# Shaping an antibody interface against an inhibitor I9 domain-containing protein

The target is an inhibitor I9 domain-containing protein from Rhizobiaceae, possibly a single domain of it. Its site combines hydrophobic strand residues, one face of a helix and neighboring loops, with several acidic side chains among them.

Target sequence: MKSLYYSIVVDETHLTQTNSIAEAASARGFEVRQVVSEIGAIFGCADQATLERLQQIPGVEEIRPCEDFQLPTFDPSTPQ

Starting antibody Fv: VH: QVQLVQSGAEVKKPGSSVKVSCKTSGGSFSTYGYNWVRQAPGQGPEWMGRVILIFDTINYAQKFQGRITITADKSTSTAYMELSSLTSEDTAIYYCARTLRPLSISKLAYWGQGTLVTVSS VL: QSVLTQPPSASGTPGQRVTISCSGSSSNIRFSSVNWYQHLPGTAPKLLMSSNRPAPSGVPARFSGSKSGTSASLAISGLRSEDEADYYCASRDSSLRGDVFGGGTKLTVL

Residues are numbered sequentially along each chain, without an antibody numbering scheme. All structures and binding outcomes here come from computation rather than measurement. Each step applies one or more swaps to the reference, the best design so far, which is initially the starting Fv.

## Step 1: heavy-chain S30H + T57Y + L103I

Heavy-chain S30H + T57Y + L103I leaves predicted affinity about the same, and the reference stands. Position 30 makes no steady contact either way, Y57 lies more fully against target D68 and F69, and I103 trades target I39 for V9. Polar contacts with target E12, E61 and E62 are lost elsewhere, perhaps offsetting the added packing.

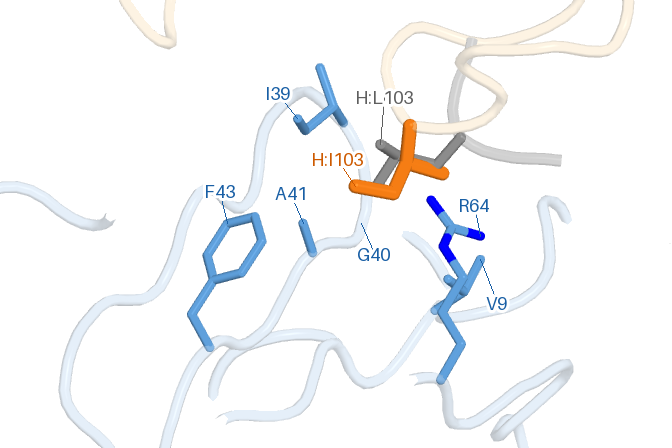
Heavy-chain L103I, with the old side chain gray, the new one orange, and target residues including V9, I39 and A41 blue. Here and below, any dashes link polar atoms that lie close in one sampled model; the text counts only contacts that most of the models share.

## Step 2: heavy-chain L103M

With heavy-chain L103M, predicted affinity is higher, and this design becomes the reference. In CDR-H3, methionine keeps leucine's contacts with target I39 and A41 and its backbone hydrogen bond to R64, while also reaching V9. Its longer, flexible chain seems to span a hydrophobic patch that leucine and isoleucine each cover only partly. Heavy-chain I54 also gains contact with target F74.

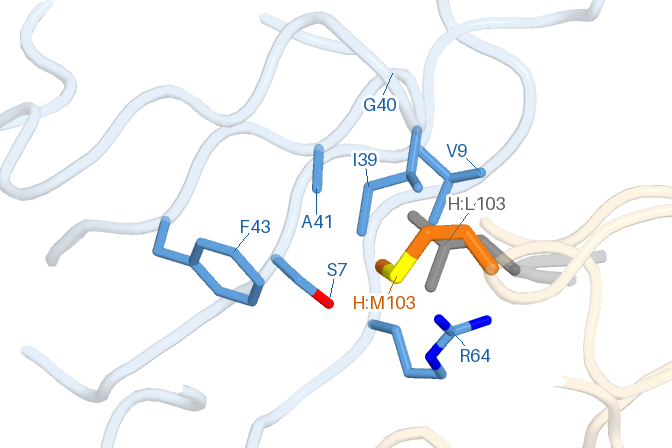
Heavy-chain L103M beside target V9, I39, A41 and R64.

## Step 3: heavy-chain L100I

Heavy-chain L100I is computed to be roughly neutral and is not kept. Both isomers only graze target E12. Contact with target I39 passes from heavy-chain I54 to F55 and P102, suggesting that packing is merely redistributed.

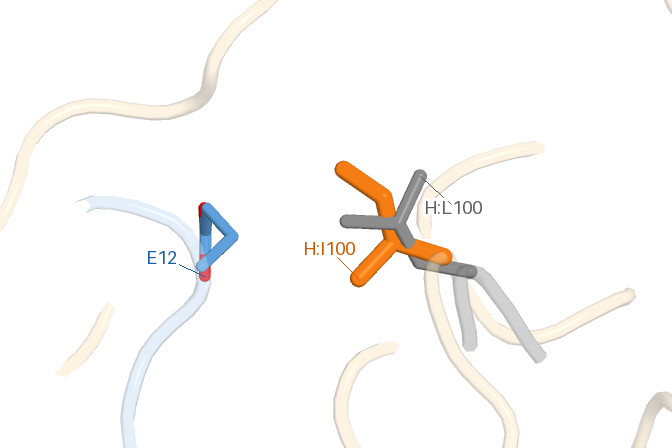
Heavy-chain L100I beside target E12.

## Step 4: heavy-chain I54L + light-chain F31M + S32D

The modelled interface deteriorates with heavy-chain I54L + light-chain F31M + S32D, so the reference stays. Heavy-chain I54 rested on target I39 and F74. In CDR-L1, F31 lay against the target helix at L51, E52 and Q55, and S32 hydrogen-bonded to target E62. Their replacements make only glancing contacts. Aspartate may be repelled by E62, but no single swap can be blamed.

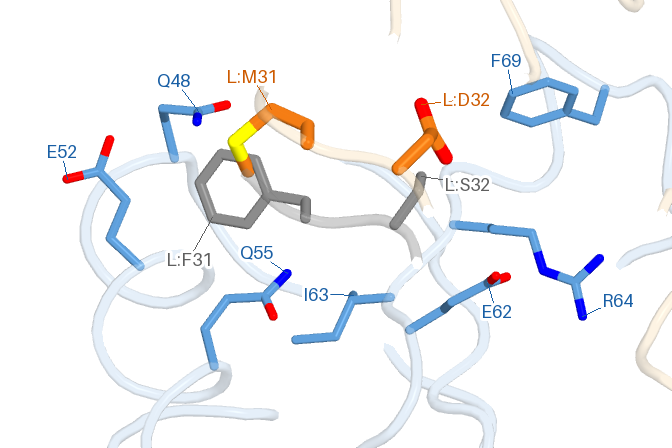
Light-chain F31M + S32D near target E52, Q55, E62 and R64.

## Step 5: heavy-chain M103V + K107N + light-chain F31Q

Heavy-chain M103V + K107N + light-chain F31Q is strongly disfavored by the calculation and is dropped. The variant cannot be placed reliably, so its contacts are unknown. The swaps shorten the side chain on the hydrophobic patch, remove the charge that paired with target E12 and E61, and take the aromatic ring off the helix. Any of these could contribute.

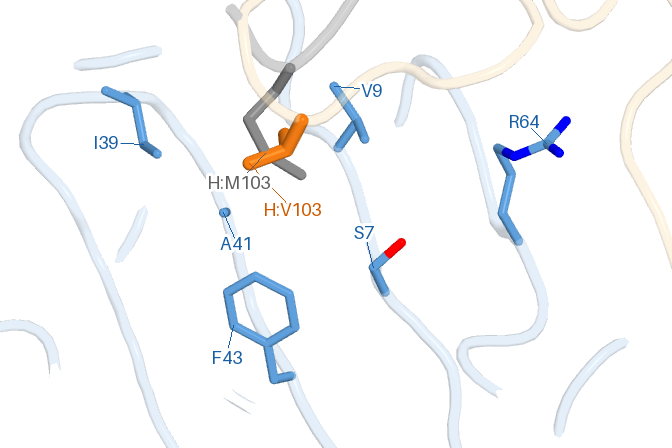
Heavy-chain M103V with target V9, I39 and A41.

## Step 6: heavy-chain Y32H + P102S + light-chain S33A

The modelled interaction gets stronger with heavy-chain Y32H + P102S + light-chain S33A, and all three enter the reference. Neither heavy-chain position had a steady contact before. Now H32 brushes target P79 and Q80, S102 hydrogen-bonds to Q80, and heavy-chain S28 bonds to the backbone of P79. Light-chain A33, like the serine, only skims target E61 and E62. Engaging the target's C-terminal end may outweigh the loss of a salt bridge between heavy-chain R101 and target E61, although the credit cannot be divided among the swaps.

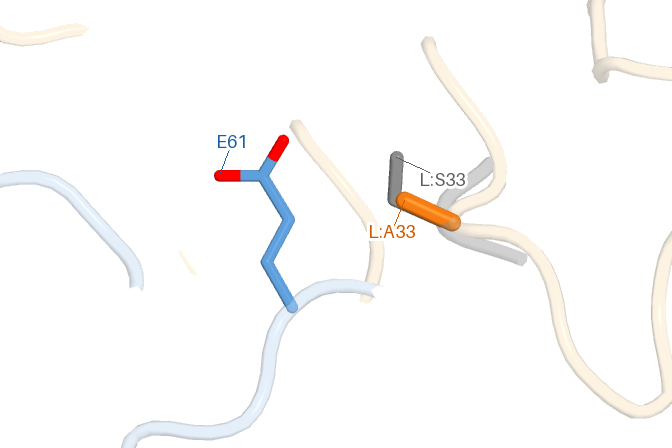
Light-chain S33A beside target E61.

## Step 7: heavy-chain F55L

Predicted affinity is much lower with heavy-chain F55L, which is discarded. The CDR-H2 phenylalanine sat against target P72, and with leucine no dependable arrangement of the complex emerges. Aromatic rings stack well on proline, so hydrophobicity alone may be insufficient here.

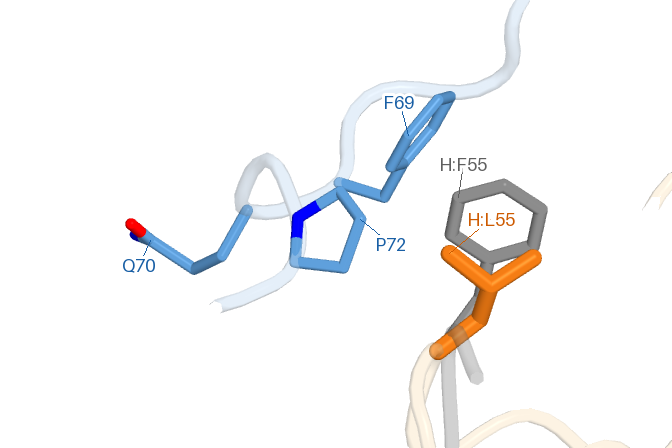
Heavy-chain F55L, laid onto the reference pose, near target F69, Q70 and P72.

## Step 8: light-chain F31V

Light-chain F31V is computed to be unfavorable, leaving the reference unchanged. Phenylalanine covered target L51, E52 and Q55 and shared a backbone hydrogen bond with I63, whereas valine holds no lasting contact. Neighboring light-chain R30 and S32 lose their bonds too, suggesting that the ring positions the whole loop.

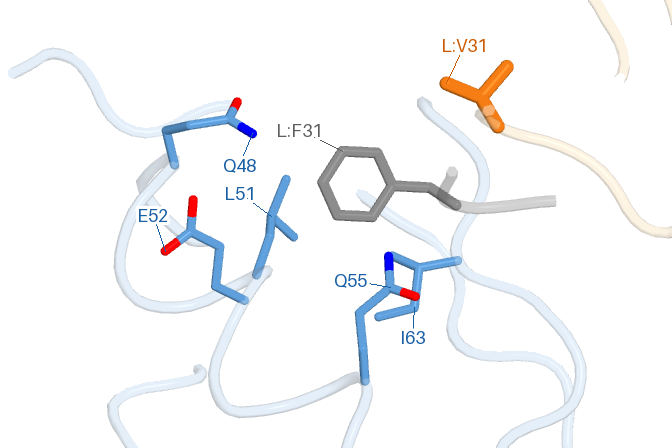
Light-chain F31V with target L51, E52, Q55 and I63.

## Step 9: light-chain A33K

With light-chain A33K the modelled interaction gets weaker, and alanine stays. Lysine makes fuller contact with target E61 but forms no salt bridge. Meanwhile light-chain R30 loses its bonds to target E52 and Q55, and heavy-chain I54 leaves target I39. The long side chain may shift the antibody despite its complementary charge.

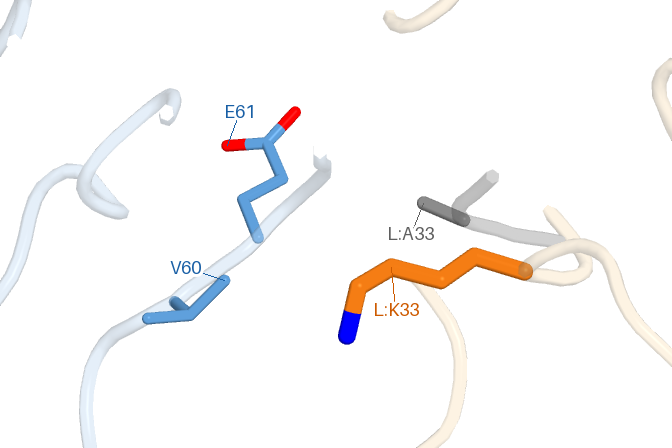
Light-chain A33K beside target V60 and E61.

## Step 10: heavy-chain S102P + M103G + light-chain R53D

The calculation heavily disfavors heavy-chain S102P + M103G + light-chain R53D, and none is retained. No trustworthy complex is obtained. The swaps remove the hydroxyl that bonded to target Q80, strip the side chain from the hydrophobic patch, and reverse the charge facing target D11. Earlier references tolerated P102, which casts more suspicion on the other two.

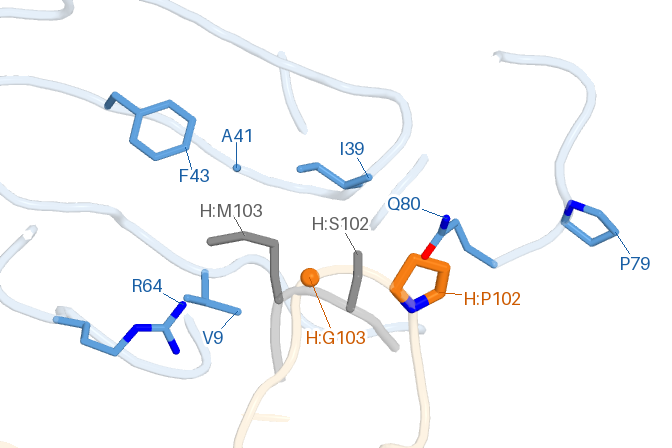
Heavy-chain S102P + M103G, laid onto the reference pose, with target V9, I39, A41 and Q80.

## Step 11: heavy-chain F55L + S102E + M103G

Heavy-chain F55L + S102E + M103G gives far lower predicted affinity, so the reference holds. The original side chains met target P72, Q80 and the hydrophobic patch, respectively, while the variant's placement is uncertain. Since F55L alone was highly unfavorable, this step says little about its companions.

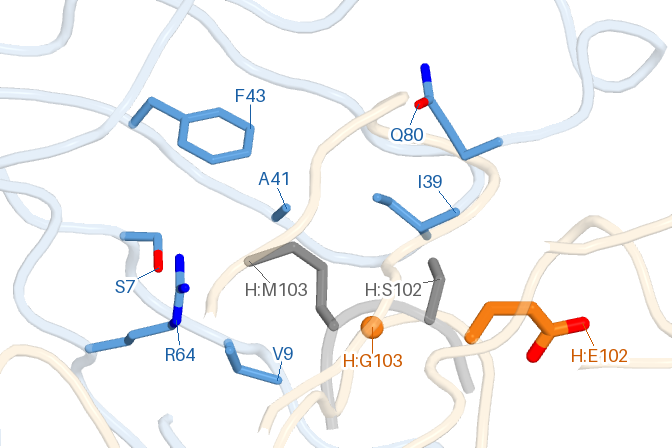
Heavy-chain S102E + M103G with target V9, I39, A41 and Q80.

## Step 12: heavy-chain S104R

The modelled interface deteriorates sharply with heavy-chain S104R, which is set aside. Serine hydrogen-bonded to target E61, and the arginine variant finds no convincing position. Although arginine could pair with nearby acids, its bulk or repulsion from target R64 may prevent a fit.

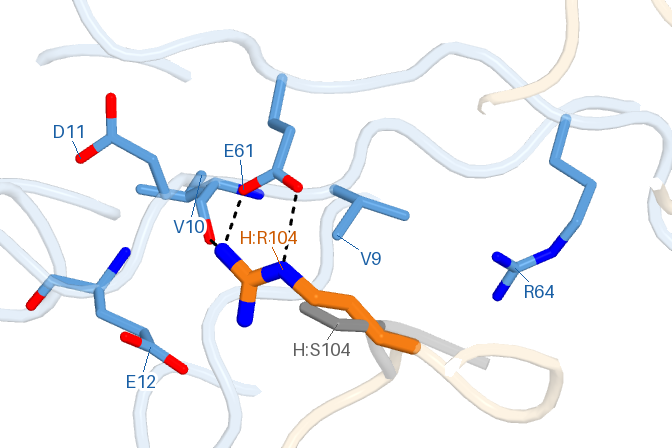
Heavy-chain S104R among target D11, E12, E61 and R64.

## Step 13: light-chain R53L

Light-chain R53L is favored by the calculation and joins the reference. The CDR-L2 arginine formed a salt bridge with target D11 and a hydrogen bond to the backbone of V60. Leucine gives up both but lies along target D11, E12 and T13. Exposed salt bridges compete with water, so broader contact with the nonpolar parts of this loop may be worth more.

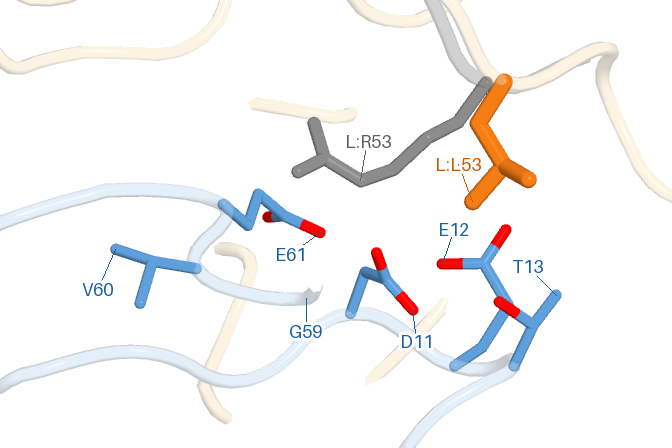
Light-chain R53L with target D11, E12, T13 and V60.

## Step 14: heavy-chain I105A

The modelled interaction gets much weaker with heavy-chain I105A, and isoleucine is retained. Both residues touch target R64, though alanine offers less surface. Elsewhere, contacts with target I39 and E62 are lost, while others form with F43, E61 and P79. These mixed changes do not explain the size of the drop.

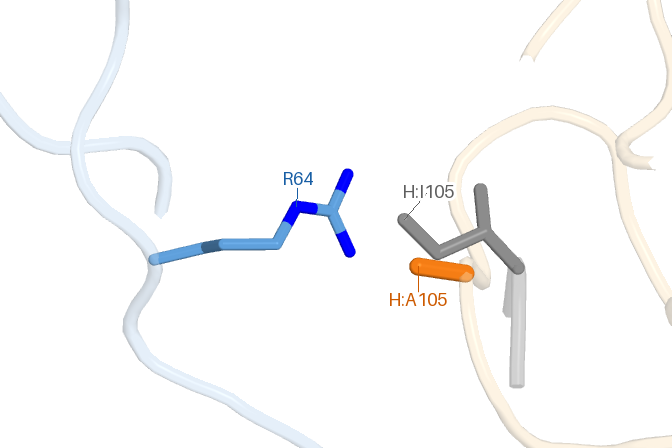
Heavy-chain I105A beside target R64.

## Step 15: light-chain F31I

Light-chain F31I is computed to be highly unfavorable and is not adopted. In place of phenylalanine's helix packing and bond to target I63, isoleucine makes only a backbone hydrogen bond to target Q55. Light-chain S32 again loses its bond to target E62. As with valine, a branched aliphatic group appears unable to replace the flat ring.

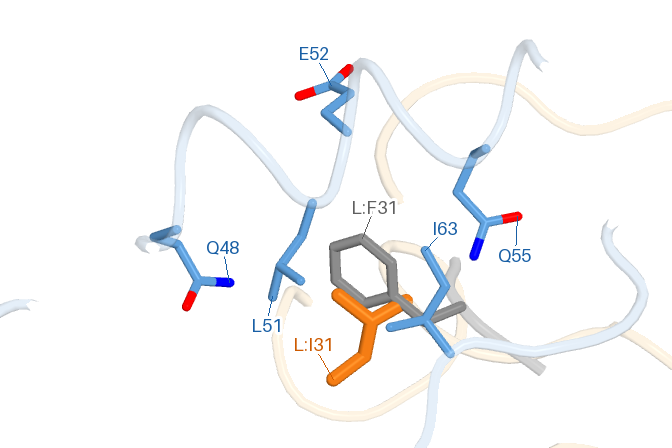
Light-chain F31I with target L51, E52, Q55 and I63.

## Step 16: heavy-chain T31N

Predicted affinity is essentially unchanged by heavy-chain T31N, and the reference remains. Threonine grazes target Q80, while asparagine brushes target T73, F74 and D75, as might be expected at the rim of an interface.

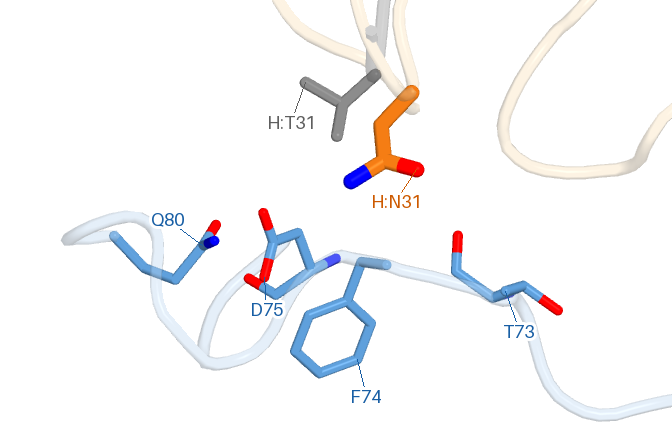
Heavy-chain T31N near target T73, F74, D75 and Q80.

## The final design

The best design carries heavy-chain Y32H + P102S + L103M and light-chain S33A + R53L. Its predicted affinity is much higher than that of the starting Fv, and its interface is modelled with confidence.

Final sequence: VH: QVQLVQSGAEVKKPGSSVKVSCKTSGGSFSTHGYNWVRQAPGQGPEWMGRVILIFDTINYAQKFQGRITITADKSTSTAYMELSSLTSEDTAIYYCARTLRSMSISKLAYWGQGTLVTVSS VL: QSVLTQPPSASGTPGQRVTISCSGSSSNIRFSAVNWYQHLPGTAPKLLMSSNLPAPSGVPARFSGSKSGTSASLAISGLRSEDEADYYCASRDSSLRGDVFGGGTKLTVL

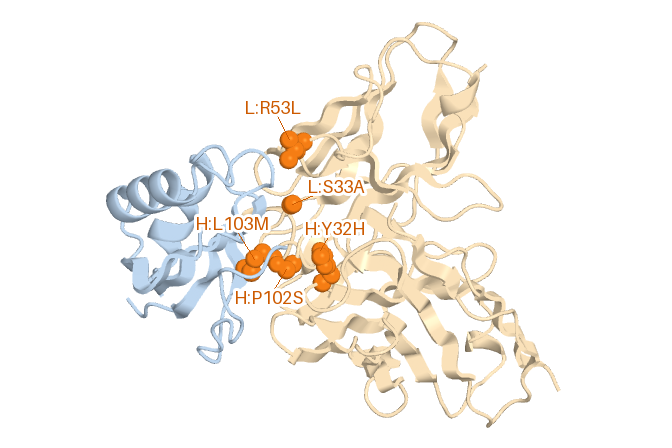
The final complex, with the target pale blue, the antibody pale orange and the side chains that differ from the start as orange spheres.

## What this target wants from a binder

The predictions favor a long, flexible hydrophobic residue at heavy-chain 103, where methionine ultimately covers target V9, I39, A41 and F43. They also favor aromatic rings at heavy-chain 55, against target P72, and at light-chain 31, against the helix. Isoleucine is preferred to alanine at heavy-chain 105, beside target R64, and leucine to arginine at light-chain 53, along target D11 to T13.

Polar contacts surround this packing in the model. Heavy-chain R101 bonds to the target backbone, heavy-chain S104 and K107 and light-chain R30 and S32 engage target glutamates, and heavy-chain S102 reaches target Q80, although its benefit is never isolated.

The calculations argue against replacing either phenylalanine with an aliphatic residue, trimming heavy-chain 105 and, less certainly, shortening heavy-chain 103. They favor keeping heavy-chain 104 and light-chain 33 small, since a long, positively charged side chain is disfavored at each despite the acidic surface nearby.